# Designing a minibinder against barstar

How can a small helical protein grip a surface where charged and nonpolar groups lie side by side? This site on barstar from Micromonospora mixes carboxylates and basic side chains with leucine and tryptophan. Covering the nonpolar groups is generally favorable, but a charge that loses its water needs a new partner.

Structures and outcomes here are computed rather than measured, with each effect resting on how a model rates the interface.

Target sequence: MSASWVIDLDGDVDRATLGRLRAVLGLSEVGRLGDDWDELFGEVKRTIAGVSTNVGLWRDVDSRGWRLDIDLLAEPDDSDVQDLLAAVRAQVEAAGVQVASIASRR

Starting binder: MPLTPAERRILFKIYLKIYDELSEILQILYRAYYAAKARAPNDPGAEAEVKRIKAEIRIVFGMFKAARDKLRELN

The predicted pose of the binder on its target:
């Protein structure tokens, strides 16, 4: 059973896009675009599609690629996980960001 | 050293609390960092404060990632 998912984001995240992502996902204001050492740019615990989750917005230090880490805080039904991922994808797209891939962490 | 399901659940709750507290500390540190950085052009002492807070952020962030990794192991 996979309790962790990675949503790779397509393209760069500038200040305006970061603001939109934080707003639609309800993320905290941590991390700064101008600081090369920052990896975490927001996180939140919330219930999405009935699933208790932790969502984090990350930028890889080396590749500079952007991703969402989705960590489930309870054991969900598989159909609830798919609903959760679809909801997050819709929010990301509403912020003007395309999803490059979605994969379980393993 | 295998953990029982009950032990695993207890440790998960403990590390989740630690993770949440570290997240709040990071938010406080970033606010202090922004405030010091905004003062630095007009306040010679603020640059030292910026460096000190940055070092604190690095330490706390390391602990935050360690707590995250432990939660993933325990879940």
């Amino acid at each position: 059973m996979s309790a962790s998912w990675v949503i790779d984001l397509d393209g760069d995240v500038d200040r305006a896009t970061l603001g939109r992502l934080r707003a639609v996902l309800g993320l905290s204001e941590v991390g700064r675009l101008g600081d090369d050492w920052d990896e975490l740019f927001g996180e939140v615990k919330r219930t999405i599609a009935g699933v208790s989750t932790n969502v984090g917005l990350w930028r890889d230090v080396d590749s500079r690629g952007w991703r969402l880490d989705i960590d489930l805080l309870a054991e969900p039904d598989d159909s609830d996980v798919q609903d959760l991922l679809a909801a997050v994808r819709a929010q990301v797209e509403a912020a003007g960001v395309q999803v490059a891939s979605i994969a379980s962490r393993r | 050293m295998p953990l029982t399901p009950a032990e695993r659940r207890i440790l998960f709750k403990i590390y989740l609390k630690i993770y949440d507290e570290l997240s709040e500390i990071l938010q406080i540190l970033y606010r202090a960092y922004y405030a010091a950085k905004a003062r630095a052009p007009n306040d010679p002492g603020a640059e030292a404060e910026v460096k000190r807070i940055k070092a604190e952020i690095r330490i706390v962030f390391g602990m935050f990632k360690a707590a995250r990794d432990k939660l993933r192991e325990l879940n």

The 75-residue binder meets the target with two helices. Each candidate is made from the reference, the best design so far, and compared with it. Target residues are always identified as such, and all others belong to the binder.

1. What is the predicted binding outcome of N75I? No meaningful shift. At the binder's C-terminus, N75 hydrogen-bonds to the backbone of target L72, whereas isoleucine rests against target A3, L73 and A74. Elsewhere, K37 gains a salt bridge to target D35, while S23, Q27 and Y30 lose contacts with target E43, S28 and G31, respectively. The gains and losses may cancel, and the starting design remains the reference.

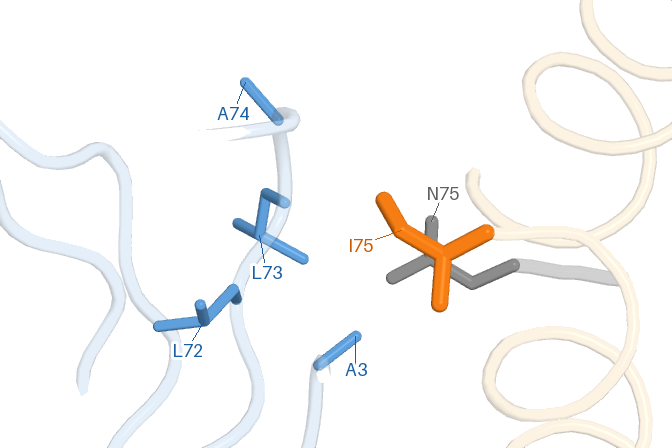
N75I near target A3, L72, L73 and A74, with the old side chain in gray, the new one in orange and target residues in blue. These views use one predicted model apiece and draw its polar contacts as dashes; the description keeps to bonds found in a majority of the models.

2. Does predicted binding rise after F61N? No, it falls. From helix 2, the F61 ring lies against target E39, L40 and W58, but asparagine finds no lasting contact. It is probably too short and polar to cover this largely nonpolar patch, and F61 stays.

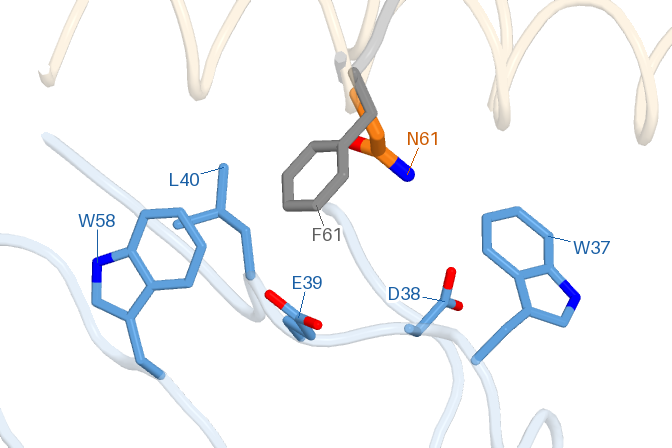
F61N beside target W37, D38, E39, L40 and W58.

3. True or false: the F64Y candidate and the reference are predicted to bind about equally? False; the candidate is predicted to bind better. Either ring at this helix 2 position touches target L40 and W58, so the contacts do not explain the gain. One possibility is that the added hydroxyl suits the polar edge of the patch, near target E43. F64Y joins the reference.

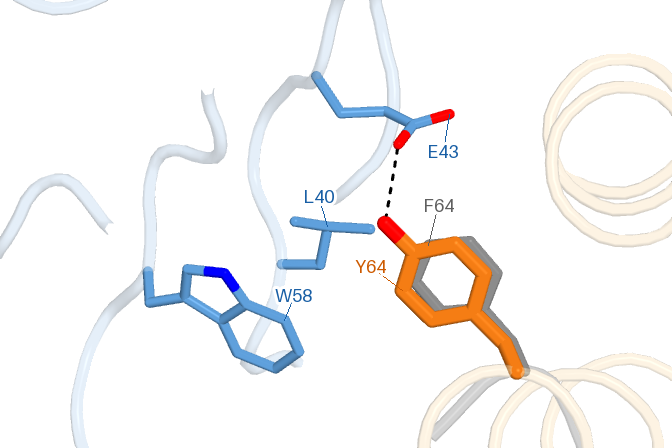
F64Y with target L40, E43 and W58.

4. Would D20N+R68L be expected to raise or lower binding? Lower it, most likely. On helix 1, D20 forms a salt bridge with target K45, which neutral asparagine only grazes. On helix 2, leucine keeps the contact of R68 with target W58 and removes a positive charge near target R67. Y19 also gains a hydrogen bond to target E43. The lost salt bridge is the likelier cause, although the pair does not isolate it, and neither substitution is kept.

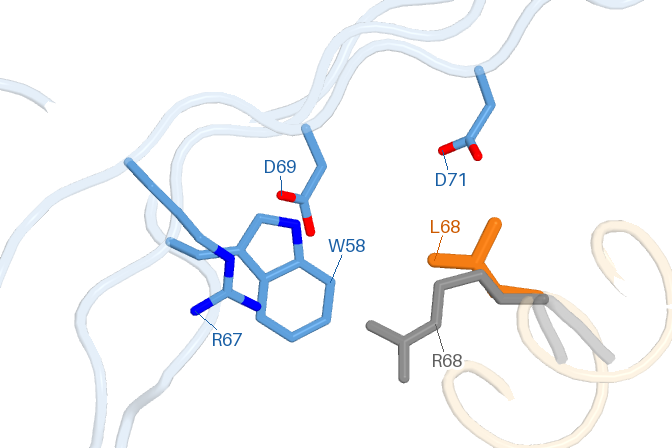
R68L among target W58, R67, D69 and D71.

5. Would S23E be a step backward for this binder? Yes, predicted binding worsens greatly. The small hydroxyl of S23, on helix 1, hydrogen-bonds to target E43. Glutamate bonds to target S28 instead. A longer side chain may fit poorly here, especially one that brings a negative charge toward a carboxylate. The reference keeps serine.

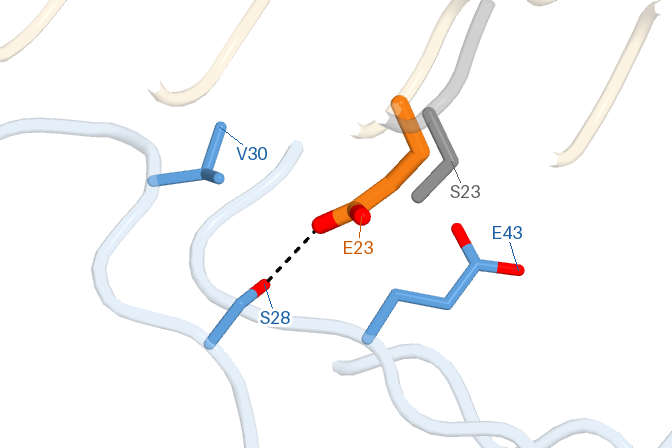
S23E near target S28, V30 and E43.

6. What does Y19T+Y30L do to predicted binding? It causes a large reduction. In the reference, Y19 touches and hydrogen-bonds to target N54, while Y30 lies against target V30, G31 and D38 and hydrogen-bonds to the last. The candidate cannot be placed reliably on the target, so its contacts are unknown. Losing either helix 1 tyrosine could be responsible, and the pair is discarded.

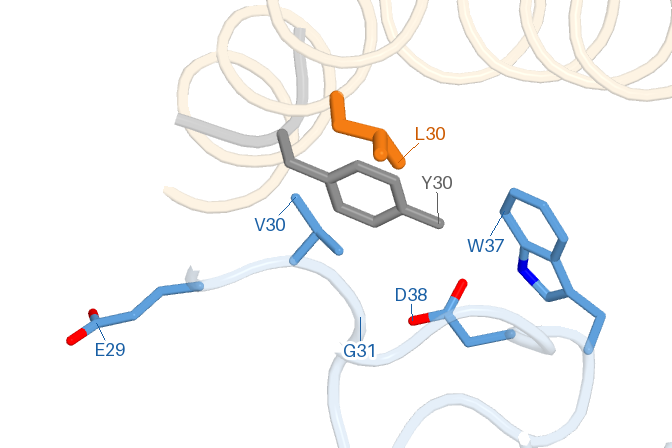
Y30L alongside target E29, V30, G31, W37 and D38.

7. Does modelled binding rise after Y19K+I25R? Yes, it rises by a large margin. K19 gives up the ring's packing against target N54 but keeps a hydrogen bond to it and adds a salt bridge to target E43. Position 25, also on helix 1, makes no persistent target contact as either isoleucine or arginine. The new charge pair is a plausible explanation, though an indirect contribution from R25 cannot be excluded. Both substitutions enter the reference.

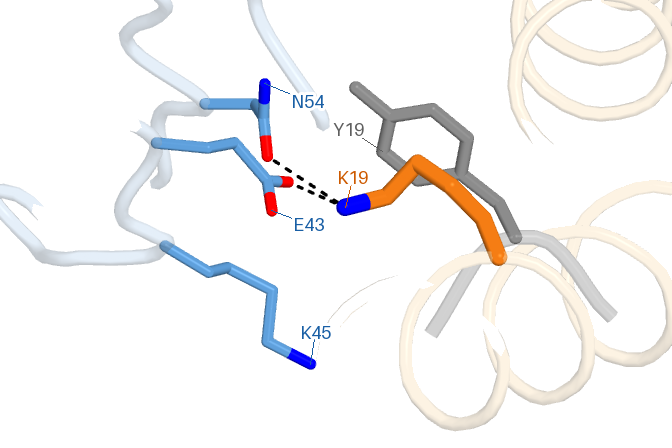
Y19K with target E43, K45 and N54.

8. True or false: K19Y+Y33R leaves predicted binding about where it is? False; the candidate is expected to bind far worse. Y19 touches and hydrogen-bonds to target E43 and N54, but cannot reproduce the lysine's salt bridge. Farther along helix 1, Y33 contacts target R32 and hydrogen-bonds to target D35, whereas R33 forms salt bridges with target D35 and D38. K37 also pairs with target D35. Meanwhile, Y30 and Y34 lose their hydrogen bonds to target D38 and the target G31 backbone, and R58 leaves target W37. The added salt bridges apparently cannot make up for what is disrupted, and the reference stands.

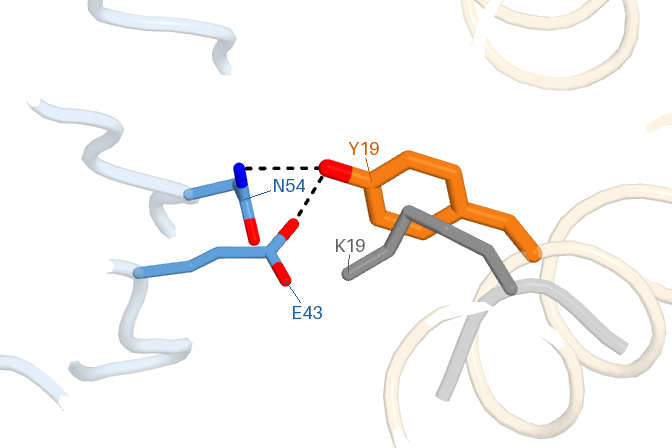
K19Y beside target E43 and N54.

9. Relative to the reference, is Y30R expected to raise or lower binding? Lower it, and by a lot. Arginine still touches target V30 and forms a salt bridge with target D38, but lacks the ring's packing against target G31 and D38. Its neighbors rearrange too: Q27 leaves target S28, Y33 trades target R32 and its hydrogen bond to target D35 for target W37, and Y34 bonds to target D35. Ring shape seems to matter more here than complementary charge, so Y30 stays.

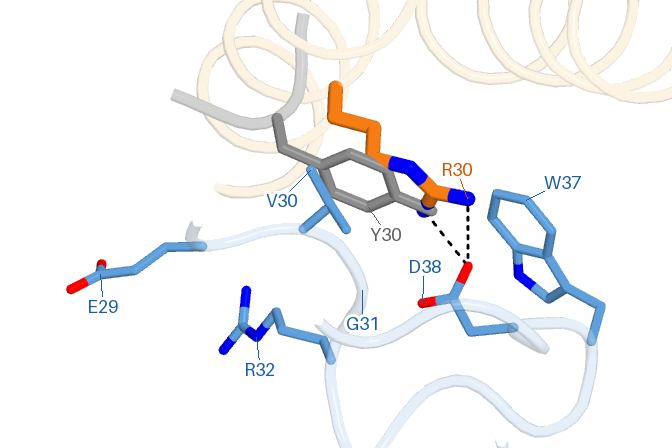
Y30R among target V30, G31, R32, W37 and D38.

10. Would N42T+F61L be a step backward? No, the prediction is more like standing still. Loop position 42 has no stable target contact before or after. L61 reaches target E39, L40 and W58 just as phenylalanine does, which suggests, given the F61N result, that nonpolar bulk matters more than aromaticity. Y33 moves from target R32 to target W37, and Y64 loses both its contact with target L40 and a hydrogen bond it makes to target E43 in the reference. The pair is not adopted.

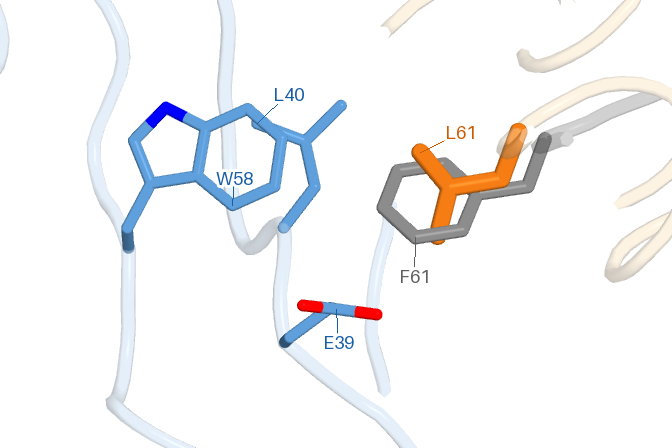
F61L against target E39, L40 and W58.

11. What is the computed binding outcome of F12I+Y64R? A steep reduction. In the reference, F12 on helix 1 touches target L73, while Y64 lies against target L40, E43 and W58 and hydrogen-bonds to the glutamate. No dependable bound arrangement emerges for the candidate. Arginine may be a poor cover for leucine and tryptophan, but the loss of F12 could also contribute. Both rings are retained.

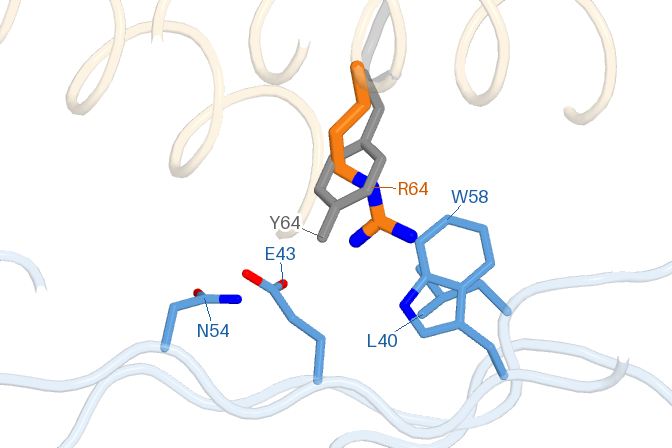
Y64R, laid onto the earlier design's pose, with target L40, E43, N54 and W58.

12. Is binding predicted to rise after F61L+R68Q? No, it stays about flat. Leucine again covers target L40 and W58, though here it loses target E39. Glutamine removes the like charge near target R67, but only brushes target N54, W58 and D71. Relief from repulsion may offset the reduced packing. R68 appears replaceable in this setting, and the reference is unchanged.

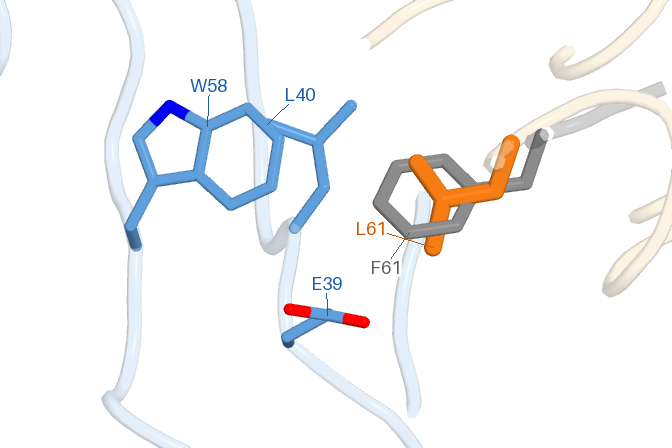
F61L near target E39, L40 and W58.

13. True or false: the S23K candidate is expected to bind about as well as the reference? False; its predicted binding is far worse. Lysine touches target E43 without forming a salt bridge, and the serine's hydrogen bond is gone. The binder shifts, separating Q27 from target S28, Y33 from target R32, and Y34 from the backbone of target G31. Since long side chains of either charge fare badly, size is the likely constraint, and S23 remains.

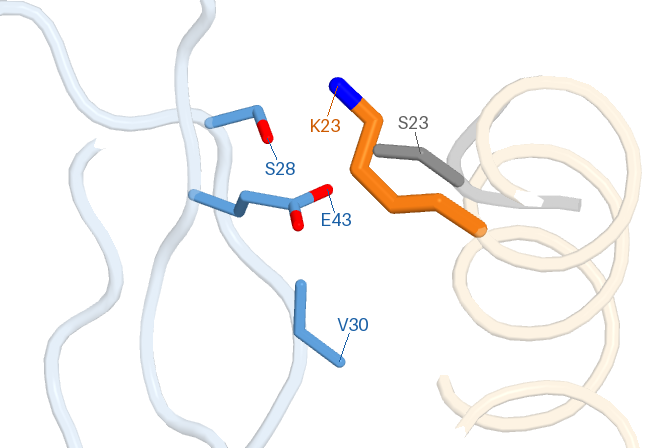
S23K with target S28, V30 and E43.

14. Should Y64N+R68K raise or lower binding? The prediction is that it lowers binding sharply. Y64 and R68 both lie against target W58 in the reference, and Y64 also engages target L40 and E43. The candidate's placement is too uncertain to reveal new contacts. Because lysine preserves the charge at a position that appears to tolerate glutamine, suspicion falls mainly on the missing ring, though the two effects are not separated. Neither substitution carries forward.

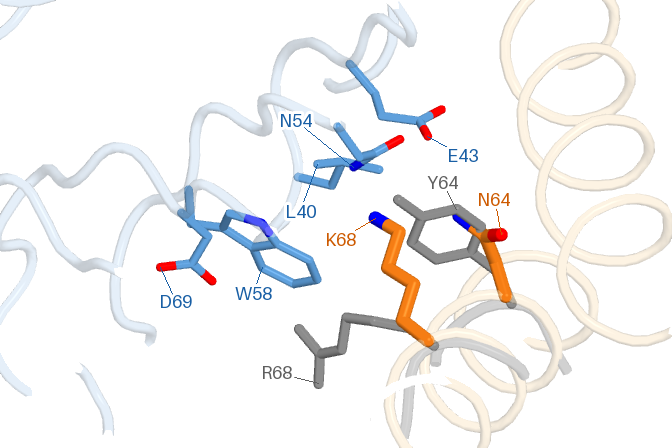
Y64N+R68K, superimposed on the earlier design's pose, near target L40, E43, N54, W58 and D69.

15. Would Y30H+R72N set this binder back? Yes, modelled binding worsens greatly. Histidine has less reach than Y30, which spans target V30, G31 and D38. Asparagine lacks the charge with which R72, late in helix 2, pairs with target D69 and D71. The candidate has no trustworthy bound structure, and either loss could explain the result. The reference holds.

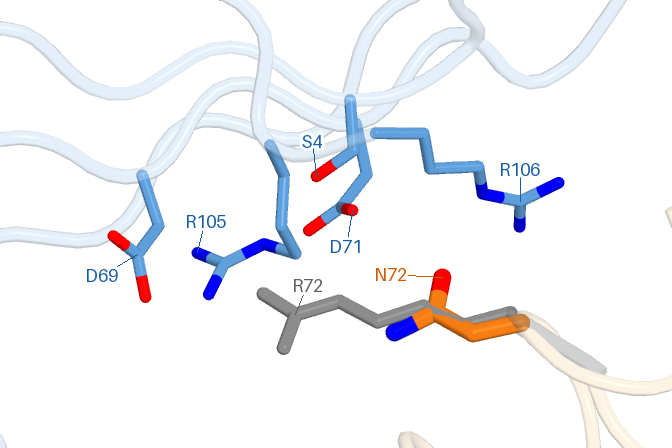
R72N, laid onto the earlier design's pose, among target S4, D69, D71, R105 and R106.

16. What is the predicted effect of R72V on binding? A large reduction. R72 forms salt bridges with target D69 and D71 and rests against target R105 despite their like charges. With valine, the model settles on no clear binding arrangement. This single substitution isolates position 72 and suggests that its salt bridges are worth much more than any repulsion costs. Arginine stays.

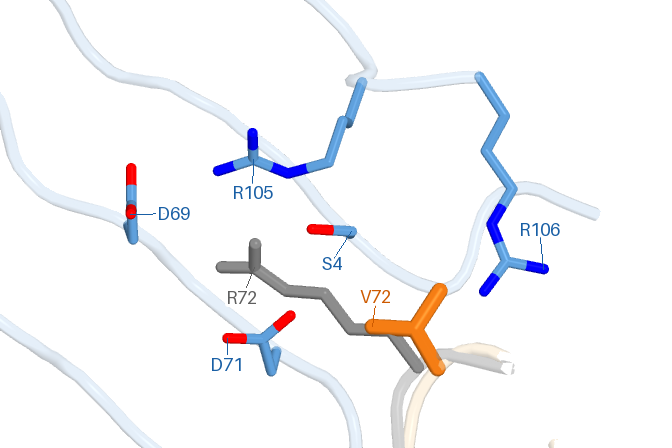
R72V, superimposed on the earlier design's pose, with target S4, D69, D71, R105 and R106.

17. Does computed binding rise after Q27R? Yes, it rises. Both side chains reach from helix 1 to target S28, while Y30 loses its packing against target D38 and Y34 its contact with target R32. These contacts do not account for the improvement. Longer-range attraction to acidic residues such as target E29 is possible, but no new salt bridge appears. Q27R is kept.

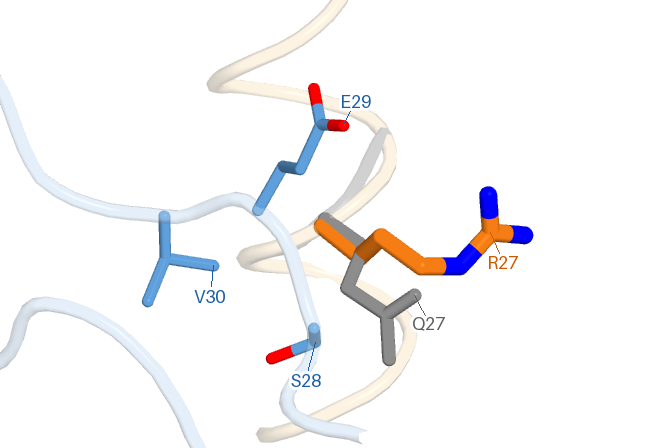
Q27R beside target S28, E29 and V30.

The best design overall carries Y19K+I25R+Q27R+F64Y. It is predicted to bind far better than the starting binder, and its interface is modelled with confidence.

Final sequence: MPLTPAERRILFKIYLKIKDELSERLRILYRAYYAAKARAPNDPGAEAEVKRIKAEIRIVFGMYKAARDKLRELN

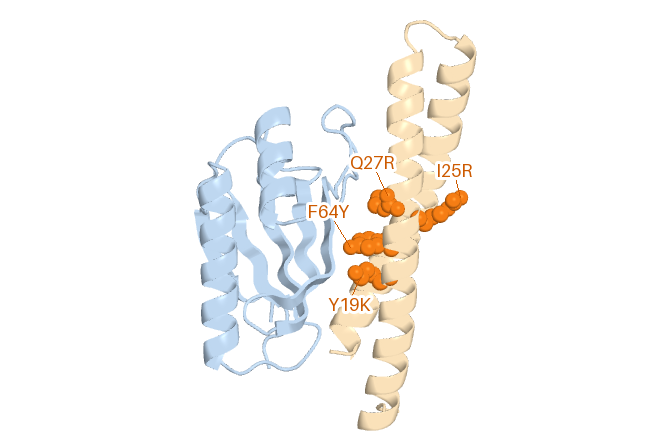
The whole final complex, with the target in pale blue, the binder in pale orange and the side chains of Y19K+I25R+Q27R+F64Y as orange spheres.

On helix 2, the predictions favor covering target L40 and W58 with phenylalanine or leucine at position 61 and tyrosine at 64. They strongly favor keeping R72 to meet target D69 and D71. K65 and K54 also pair with target acids, although neither is varied here.

On helix 1, they favor K19 and a small S23 facing target E43, with the caveat that the gain from K19 is never separated from R25. They also favor arginine at 27, tyrosine at 30 against target V30 and G31, and, less certainly, D20 opposite target K45 and Y33 beside target R32 and D35. Binder positions 42, 68 and 75 appear more tolerant.

The predictions argue against long charged side chains at 23, asparagine at 61, short neutral residues at 72 and, on the evidence of paired substitutions, losing the ring at 64. Despite the site's many acids, positive charge is not favored everywhere: it seems to suit this target where it fits without displacing a well-seated ring or crowding a short hydrogen-bonding side chain.